The target was a thioesterase domain-containing protein from Dothideomycetes fungi, and the site was a mostly helical surface near the N-terminus of its chain.

Target sequence: MADTSAFQQRMADMKEMFQGLEPEDRIMLILRGIQTLDDRFTAEFFDDTFKFVGVTRPKDGTAVVTFSFPVKKFYTNIMGSLHGGAQATIFDAVTTLALQAVAEPEKGQWLEGGGVSRTLNVTYLRPAPEGERVLLECEVVHAGKRLCLLRGVMKRERDGAIISTCEHNKSVVERGNDWKL

Starting nanobody: EVQLLESGGGLVQAGDSLRLSCAASGRTRRLLSMGWFRQAPGKEREFVAAILLPVDATYYADSVKGRFTISRDNAKNTVYLQMNSLKPEDTAIYYCAADTDLFVVGRWRRNGGAYWGQGTQVTVSS

Here is the predicted structure of the unmutated complex.
């Protein structure tokens, strides 16, 4: 069981590591860390076929981070299409990674576990059968001091048709009063 | 499990170069970091260099910056330590270490990795 001092040390270690890395490298490192976990709920969703594609920054303080993955059989519903719950799980984890594109390591902003989700709203528009390649665009719409708004869009890679969309609101964990676990 | 095998140690003269190798075997697909520690006689083990495998980010102790280079051969699961301009104070047993934990950089400086090799002796004569 982790205690408060162990958690604080781990967060300090993370800040030190990330201050020396470009945003793209931070995203790839975190994704690879997720891909190596084998004892978490999400372990089955992120294998080596889940790829970071790139980052664009349409304007200051925002970013779009793009990933690509194939619909694997494990992720399908009984009709053979990408499961709605799998989409929600992927959106939850992966839109949070997009914060690294706007995070400021020197200030500790959004590097401290990516905050907590307040809402995760997914709209399902089209099926994606097994074998379909999905392009997942994760947008940082706004990243403030205490709240952020993230958006996700899953598209069929072959023609750009929208599979689903996500709106993900997150908040920081309150830290200013030496919170105990 | 992961096994680490160091090689390339030996006796050299001050100013010479030497390359250490660390070959990883076993369940290596999950490794996120590899690196080197050293221990001189009568001294505590100290961090030398580390590499974060997914992104090839490298870290060095101040005492070796500019002289030592850590690199890897991804195809062979092998990490190298190129040691140039060797000094007598570089004499030590060099240990390879590795880990699967994402958040290990500060931990490397304090504790090293979860997996350790047996060490290889490097002796630098004046």

The nanobody, numbered sequentially, met this site with all three binding loops (CDR1 to CDR3). All structures and binding changes were computed predictions rather than measurements. Each variant was built on and compared with the best design so far, called the parent sequence.

The first variant was R27V/V105M/G106Y. In CDR1, Arg27 grazed target Asp38; in CDR3, Val105 packed against target Met17 and Gly106 brushed Asp13 and Glu16. The interaction was predicted to lose much of its strength. No reliable pose emerged, so the bulkier CDR3 residues may have crowded the helix, but this could not be separated from losing the arginine.

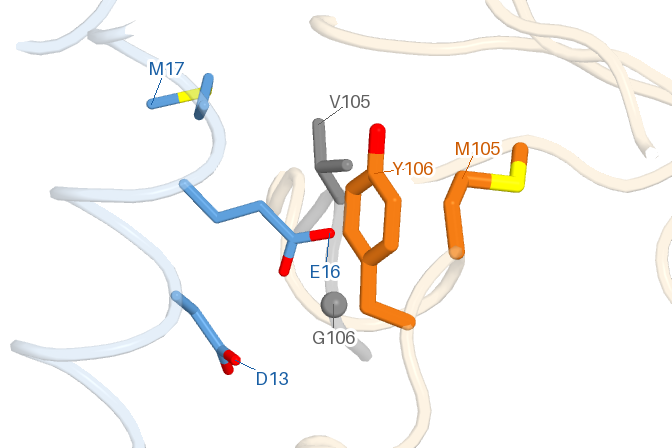
G106Y and V105M laid onto the parent's pose near target Asp13, Glu16 and Met17, with old side chains gray, new ones orange and target residues blue. These views use one predicted model apiece and draw its polar contacts as dashes; the discussion ignores those that don't recur across predictions.

A57K changed a CDR2 alanine that only just reached target Leu21. The variant was predicted to bind more avidly and became the parent sequence. Lys57 packed against Leu21, and binder Arg29 gained a hydrogen bond to the target Gln35 backbone. The hydrocarbon stem of lysine probably covered a surface that alanine was too short to reach.

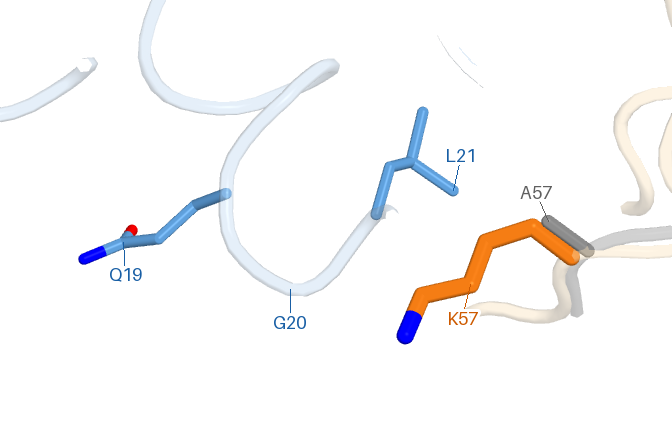
A57K beside target Gln19, Gly20 and Leu21.

R29W replaced a CDR1 arginine that formed a salt bridge with target Asp48 and backbone hydrogen bonds with Arg32 and Gln35, despite sharing Arg32's charge. The modelled interface bound far worse. No dependable pose remained, suggesting that a bulky, neutral ring could not substitute for this charged anchor.

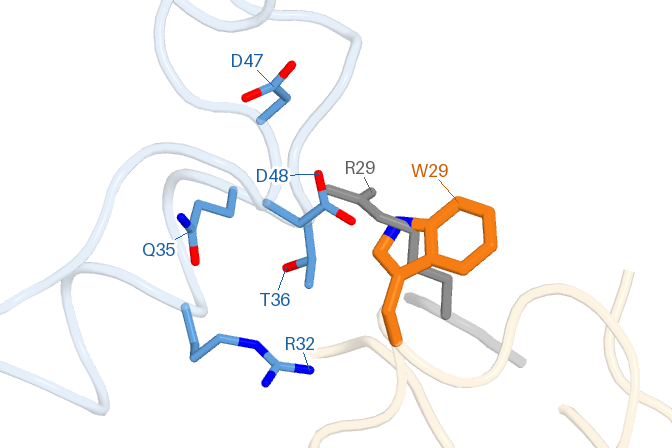
R29W with target Arg32, Gln35 and Asp48.

In V55I/F103L/G106V/G113A, CDR2 Val55 had rested on target Asp25. In CDR3, Phe103 now only skimmed target Met17, Gly106 grazed Asp13 and Glu16, and Gly113 had no stable contact. Tighter binding was computed, and all four mutations were kept. Ile55 added target Met28 and Leu29, Leu103 packed against Arg10, Asp13, Met14 and Met17, and Val106 covered Asp13, Glu16 and Met17. Binder Asp101 gained a salt bridge with target Arg10, while binder Arg30 lost a hydrogen bond to the target Thr36 backbone. Fuller nonpolar packing plausibly explained the net gain.

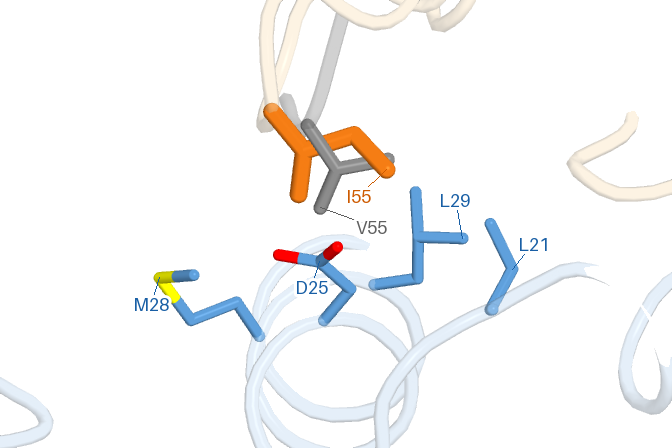
V55I with target Asp25, Met28 and Leu29.

L103N altered the leucine lying across target Arg10, Asp13, Met14 and Met17. Predicted binding was impaired. Asn103 merely brushed Arg10, although binder Arg30 recovered its hydrogen bond. Asparagine is close to leucine in size but polar, so this methionine-rich patch appeared to need a hydrophobic partner.

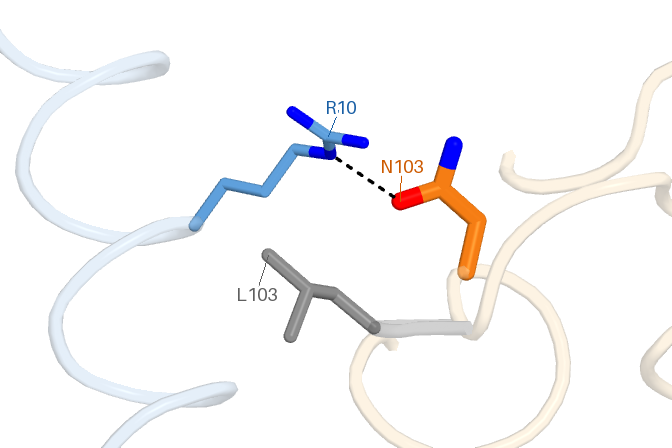
L103N near target Arg10, with the parent laid onto the variant's pose.

R30S/L102I/G112E changed CDR1 Arg30, which leaned on target Thr36, CDR3 Leu102, which touched target Phe18, and Gly112, which had no lasting contact. The set was predicted to be beneficial and was carried forward. Ile102 reached both Phe18 and Leu29, and binder Leu32 packed against target Arg32. Ser30 barely reached Thr36, and binder Glu112 made no stable contact. The added packing may have outweighed the lost arginine contact.

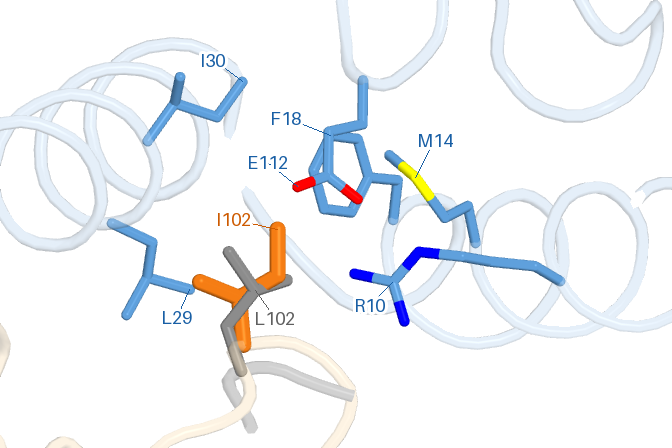
L102I with target Met14, Phe18 and Leu29.

R27E/R29Y/D101N/R109K altered binder residues then forming salt bridges with target Asp38, Asp48, Arg10 and Glu16, respectively. The modelled interaction lost strength against the parent sequence. Only Lys109 retained its bridge, and Tyr29 kept just the backbone hydrogen bond to target Arg32. Binder Val104 gained packing on target Met17, while Leu103 left target Arg10. The lost charge pairs were the likeliest cause.

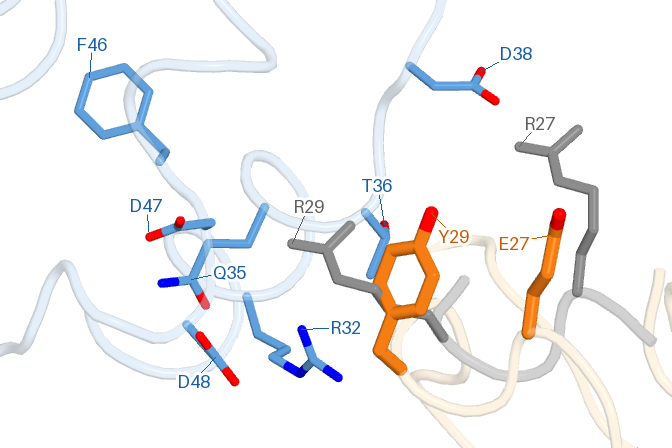
R29Y and R27E with target Arg32, Asp38 and Asp48.

R27Y/R29S/P54W/V104M replaced the arginines paired with target Asp38 and Asp48, a CDR2 proline packed against target Leu29 and Arg32, and a CDR3 valine grazing target Met17. The variant was expected to bind less avidly. Tyr27 hydrogen-bonded to Asp38, Ser29 only skimmed the target, Trp54 kept Arg32 but not Leu29, and Met104 made no stable contact. Both salt bridges were gone, which probably contributed.

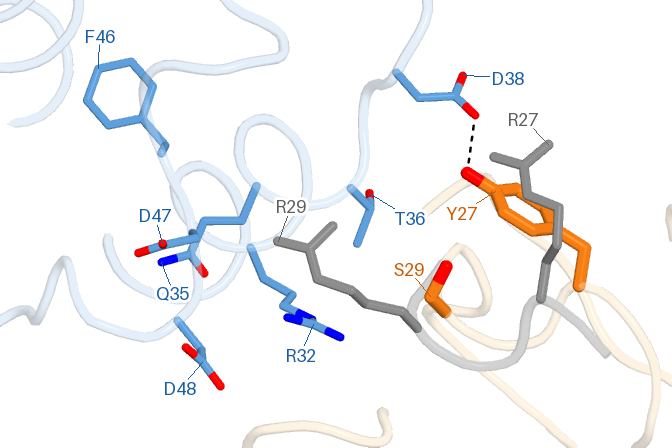
R29S and R27Y with target Arg32, Asp38 and Asp48.

In L52I/I55L/K57T/V106E, the original CDR2 residues touched target Met17 (Leu52), Asp25 and Met28 (Ile55), and Leu21 (Lys57), while Val106 lay on target Asp13, Glu16 and Met17. The predicted interface bound much worse. The complex could not be placed reliably. Glutamate beside two target acids may have been repelled, though the CDR2 changes could also have disturbed packing.

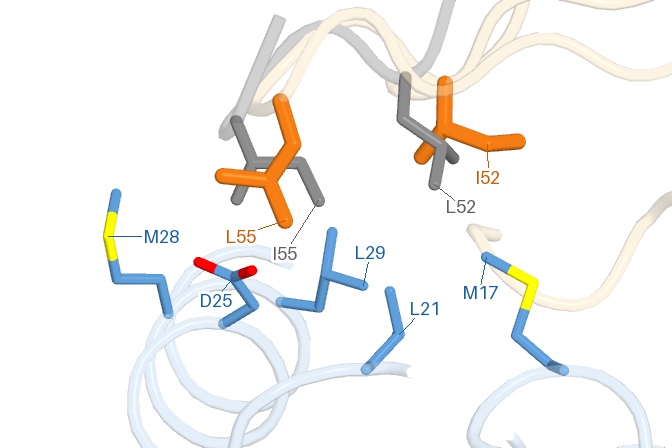
I55L and L52I with target Met17, Asp25 and Met28.

L52Y/Y59F/I102V/L103Y changed Leu52 on target Met17, Tyr59 at the edge of target Leu21, Ile102 on target Phe18 and Leu29, and Leu103 on the methionine patch. Far weaker binding was computed. The pose shifted: Tyr52 moved to target Leu21 and Leu29, Phe59 to Gly20 and Leu21, and Val102 to Leu29 and Ile30. Tyr103 left its patch, and binder Asp101 lost its salt bridge. The tyrosines may have been too large for the original fit.

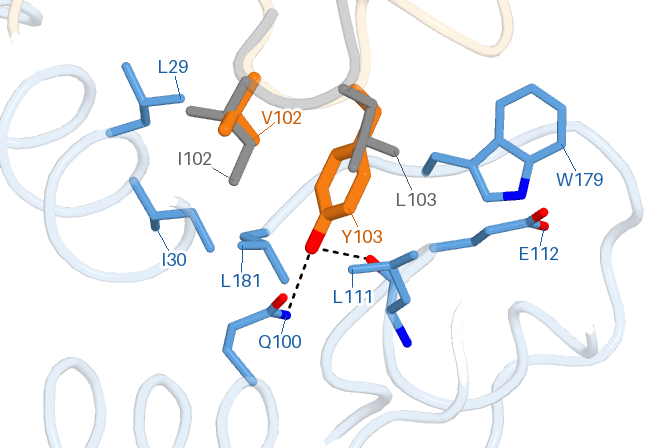
L103Y and I102V near target Leu29, Ile30 and Gln100, with the parent laid onto the variant's pose.

V105I enlarged a CDR3 valine that packed against target Met17. Predicted binding was preserved, and the parent sequence was unchanged. Ile105 made the same contact, so its extra carbon apparently added little.

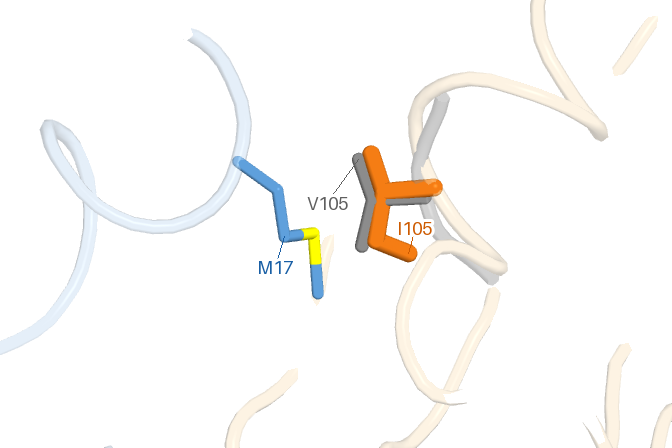
V105I beside target Met17.

W108F replaced a CDR3 tryptophan with no stable target contact. The mutation was predicted to be inconsequential and was not kept. Phe108 also stayed clear of the target, consistent with a position outside the interface.

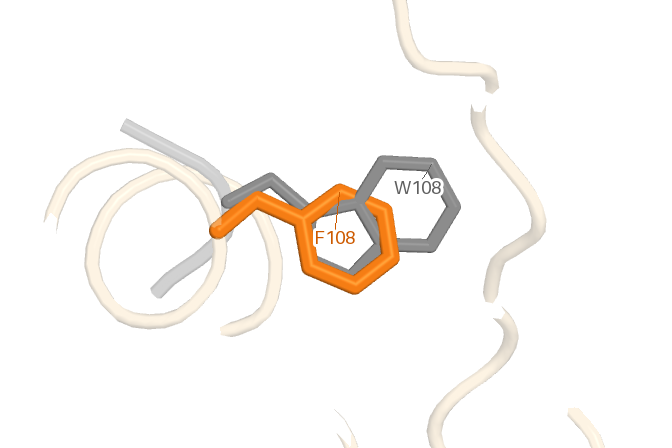
W108F, with no target residue close enough to draw.

I55V/V104G/V105I/N111G changed Ile55 on target Asp25 and Met28, Val104 and Val105 near or on target Met17, and Asn111, which had no persistent contact. The interaction was predicted to gain strength, making this the parent sequence. Val55 kept both partners, while the other new residues made no stable contacts. Binder Leu52 gained target Leu21 and binder Arg110 packed against target Gln9, although binder Arg107 approached the like-charged target Arg10. The glycines may have let CDR3 settle differently, but the mutated residues' contacts did not explain the gain.

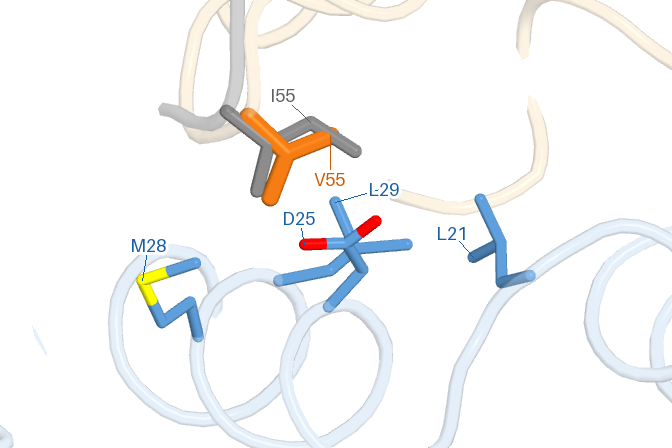
I55V with target Asp25 and Met28.

V55I/I102L/L103F altered Val55 on target Asp25 and Met28, Ile102 on target Leu29, and Leu103 on target Arg10, Asp13, Met14 and Met17. The variant was expected to bind less avidly. Ile55 added Leu21 and Leu29, and Leu102 kept Leu29. Phe103 held the methionines and gained Phe18 but gave up Arg10 and Asp13. The binder's Asp101 salt bridge and Leu52 contact with target Leu21 also disappeared, suggesting that added bulk displaced useful neighboring contacts.

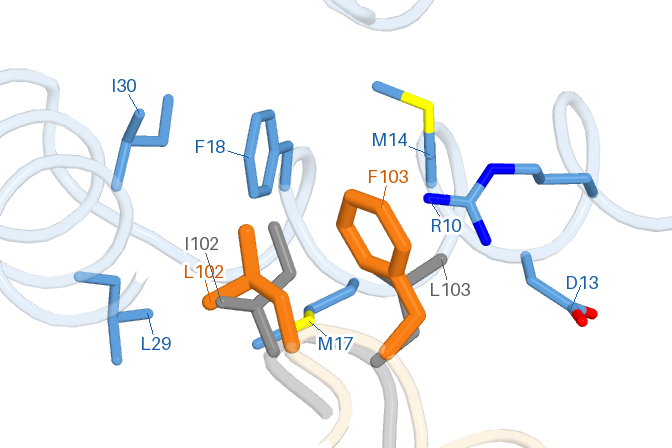
L103F and I102L with target Arg10, Met14, Met17 and Leu29.

L103I/R109Y/R110T replaced the same leucine and the CDR3 arginines that formed salt bridges with target Glu16 and Asp13. The modelled interface bound far worse. No credible pose was obtained. Removing both charges opposite this acidic stretch was a plausible cause, though isoleucine's different branching may have contributed.

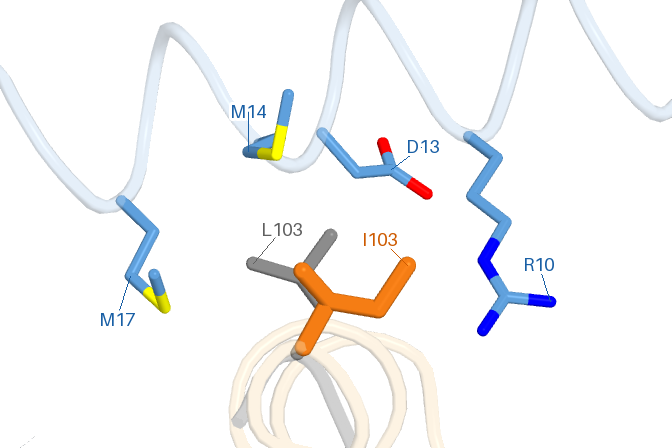
L103I with target Arg10, Asp13, Met14 and Met17.

R29L/K57H/Y59W/V106N changed Arg29 at target Asp48, Lys57 on target Leu21, Tyr59 grazing target Met17 and Leu21, and Val106 on target Asp13, Glu16 and Met17. Much weaker binding was computed. The pose was again unresolved. Losing Arg29 alone might have sufficed, as with R29W, but the other mutations were not isolated.

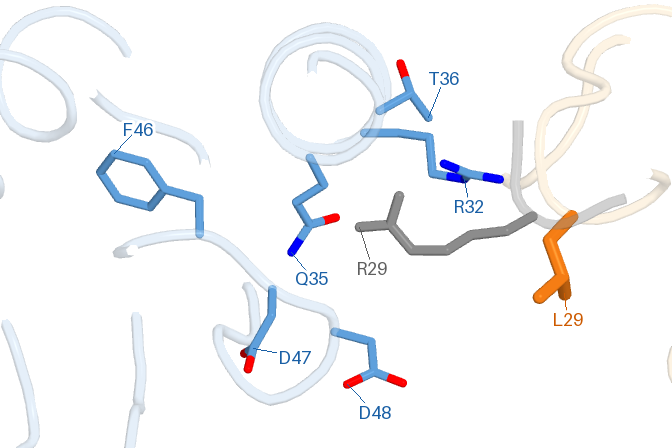
R29L with target Arg32, Gln35 and Asp48.

The best design overall was the I55V/V104G/V105I/N111G variant, which had a confidently modelled interface and was predicted to bind far better than the starting nanobody. Its net mutations were R30S/A57K/L102I/F103L/V104G/V105I/G106V/N111G/G112E/G113A.

Final sequence: EVQLLESGGGLVQAGDSLRLSCAASGRTRSLLSMGWFRQAPGKEREFVAAILLPVDKTYYADSVKGRFTISRDNAKNTVYLQMNSLKPEDTAIYYCAADTDILGIVRWRRGEAAYWGQGTQVTVSS

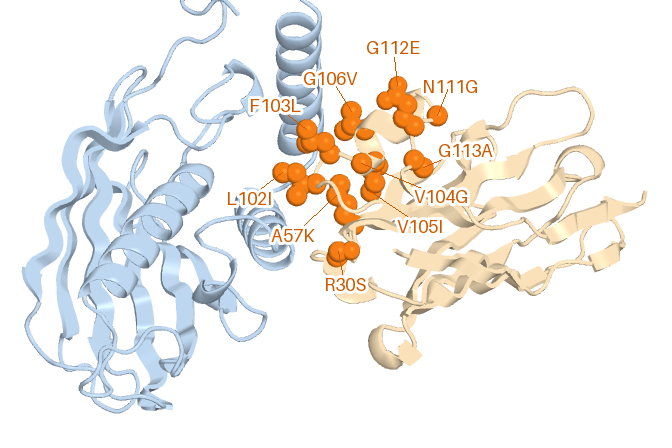
The final complex, with the target pale blue, the binder pale orange and side chains differing from the start as orange spheres.

The predictions favored a hydrophobic center flanked by charge pairs. Single mutations best supported binder Arg29 against target Asp48, Leu103 on target Met14 and Met17, and the long Lys57 side chain on target Leu21. Combined variants supported compact nonpolar residues at binder positions 52, 54, 55, 102 and 106, covering target Met17, Leu21, Met28 and Leu29. They also favored keeping binder Asp101 opposite target Arg10, and positive charges at binder 109 and 110 opposite target Glu16 and Asp13. Binder positions 105 and 108 tolerated conservative changes. The predictions argued against replacing Arg29 or placing a polar residue at 103 and, less directly, against aromatic bulk at 52, 54 or 103 and polar, acidic or bulky residues at 106.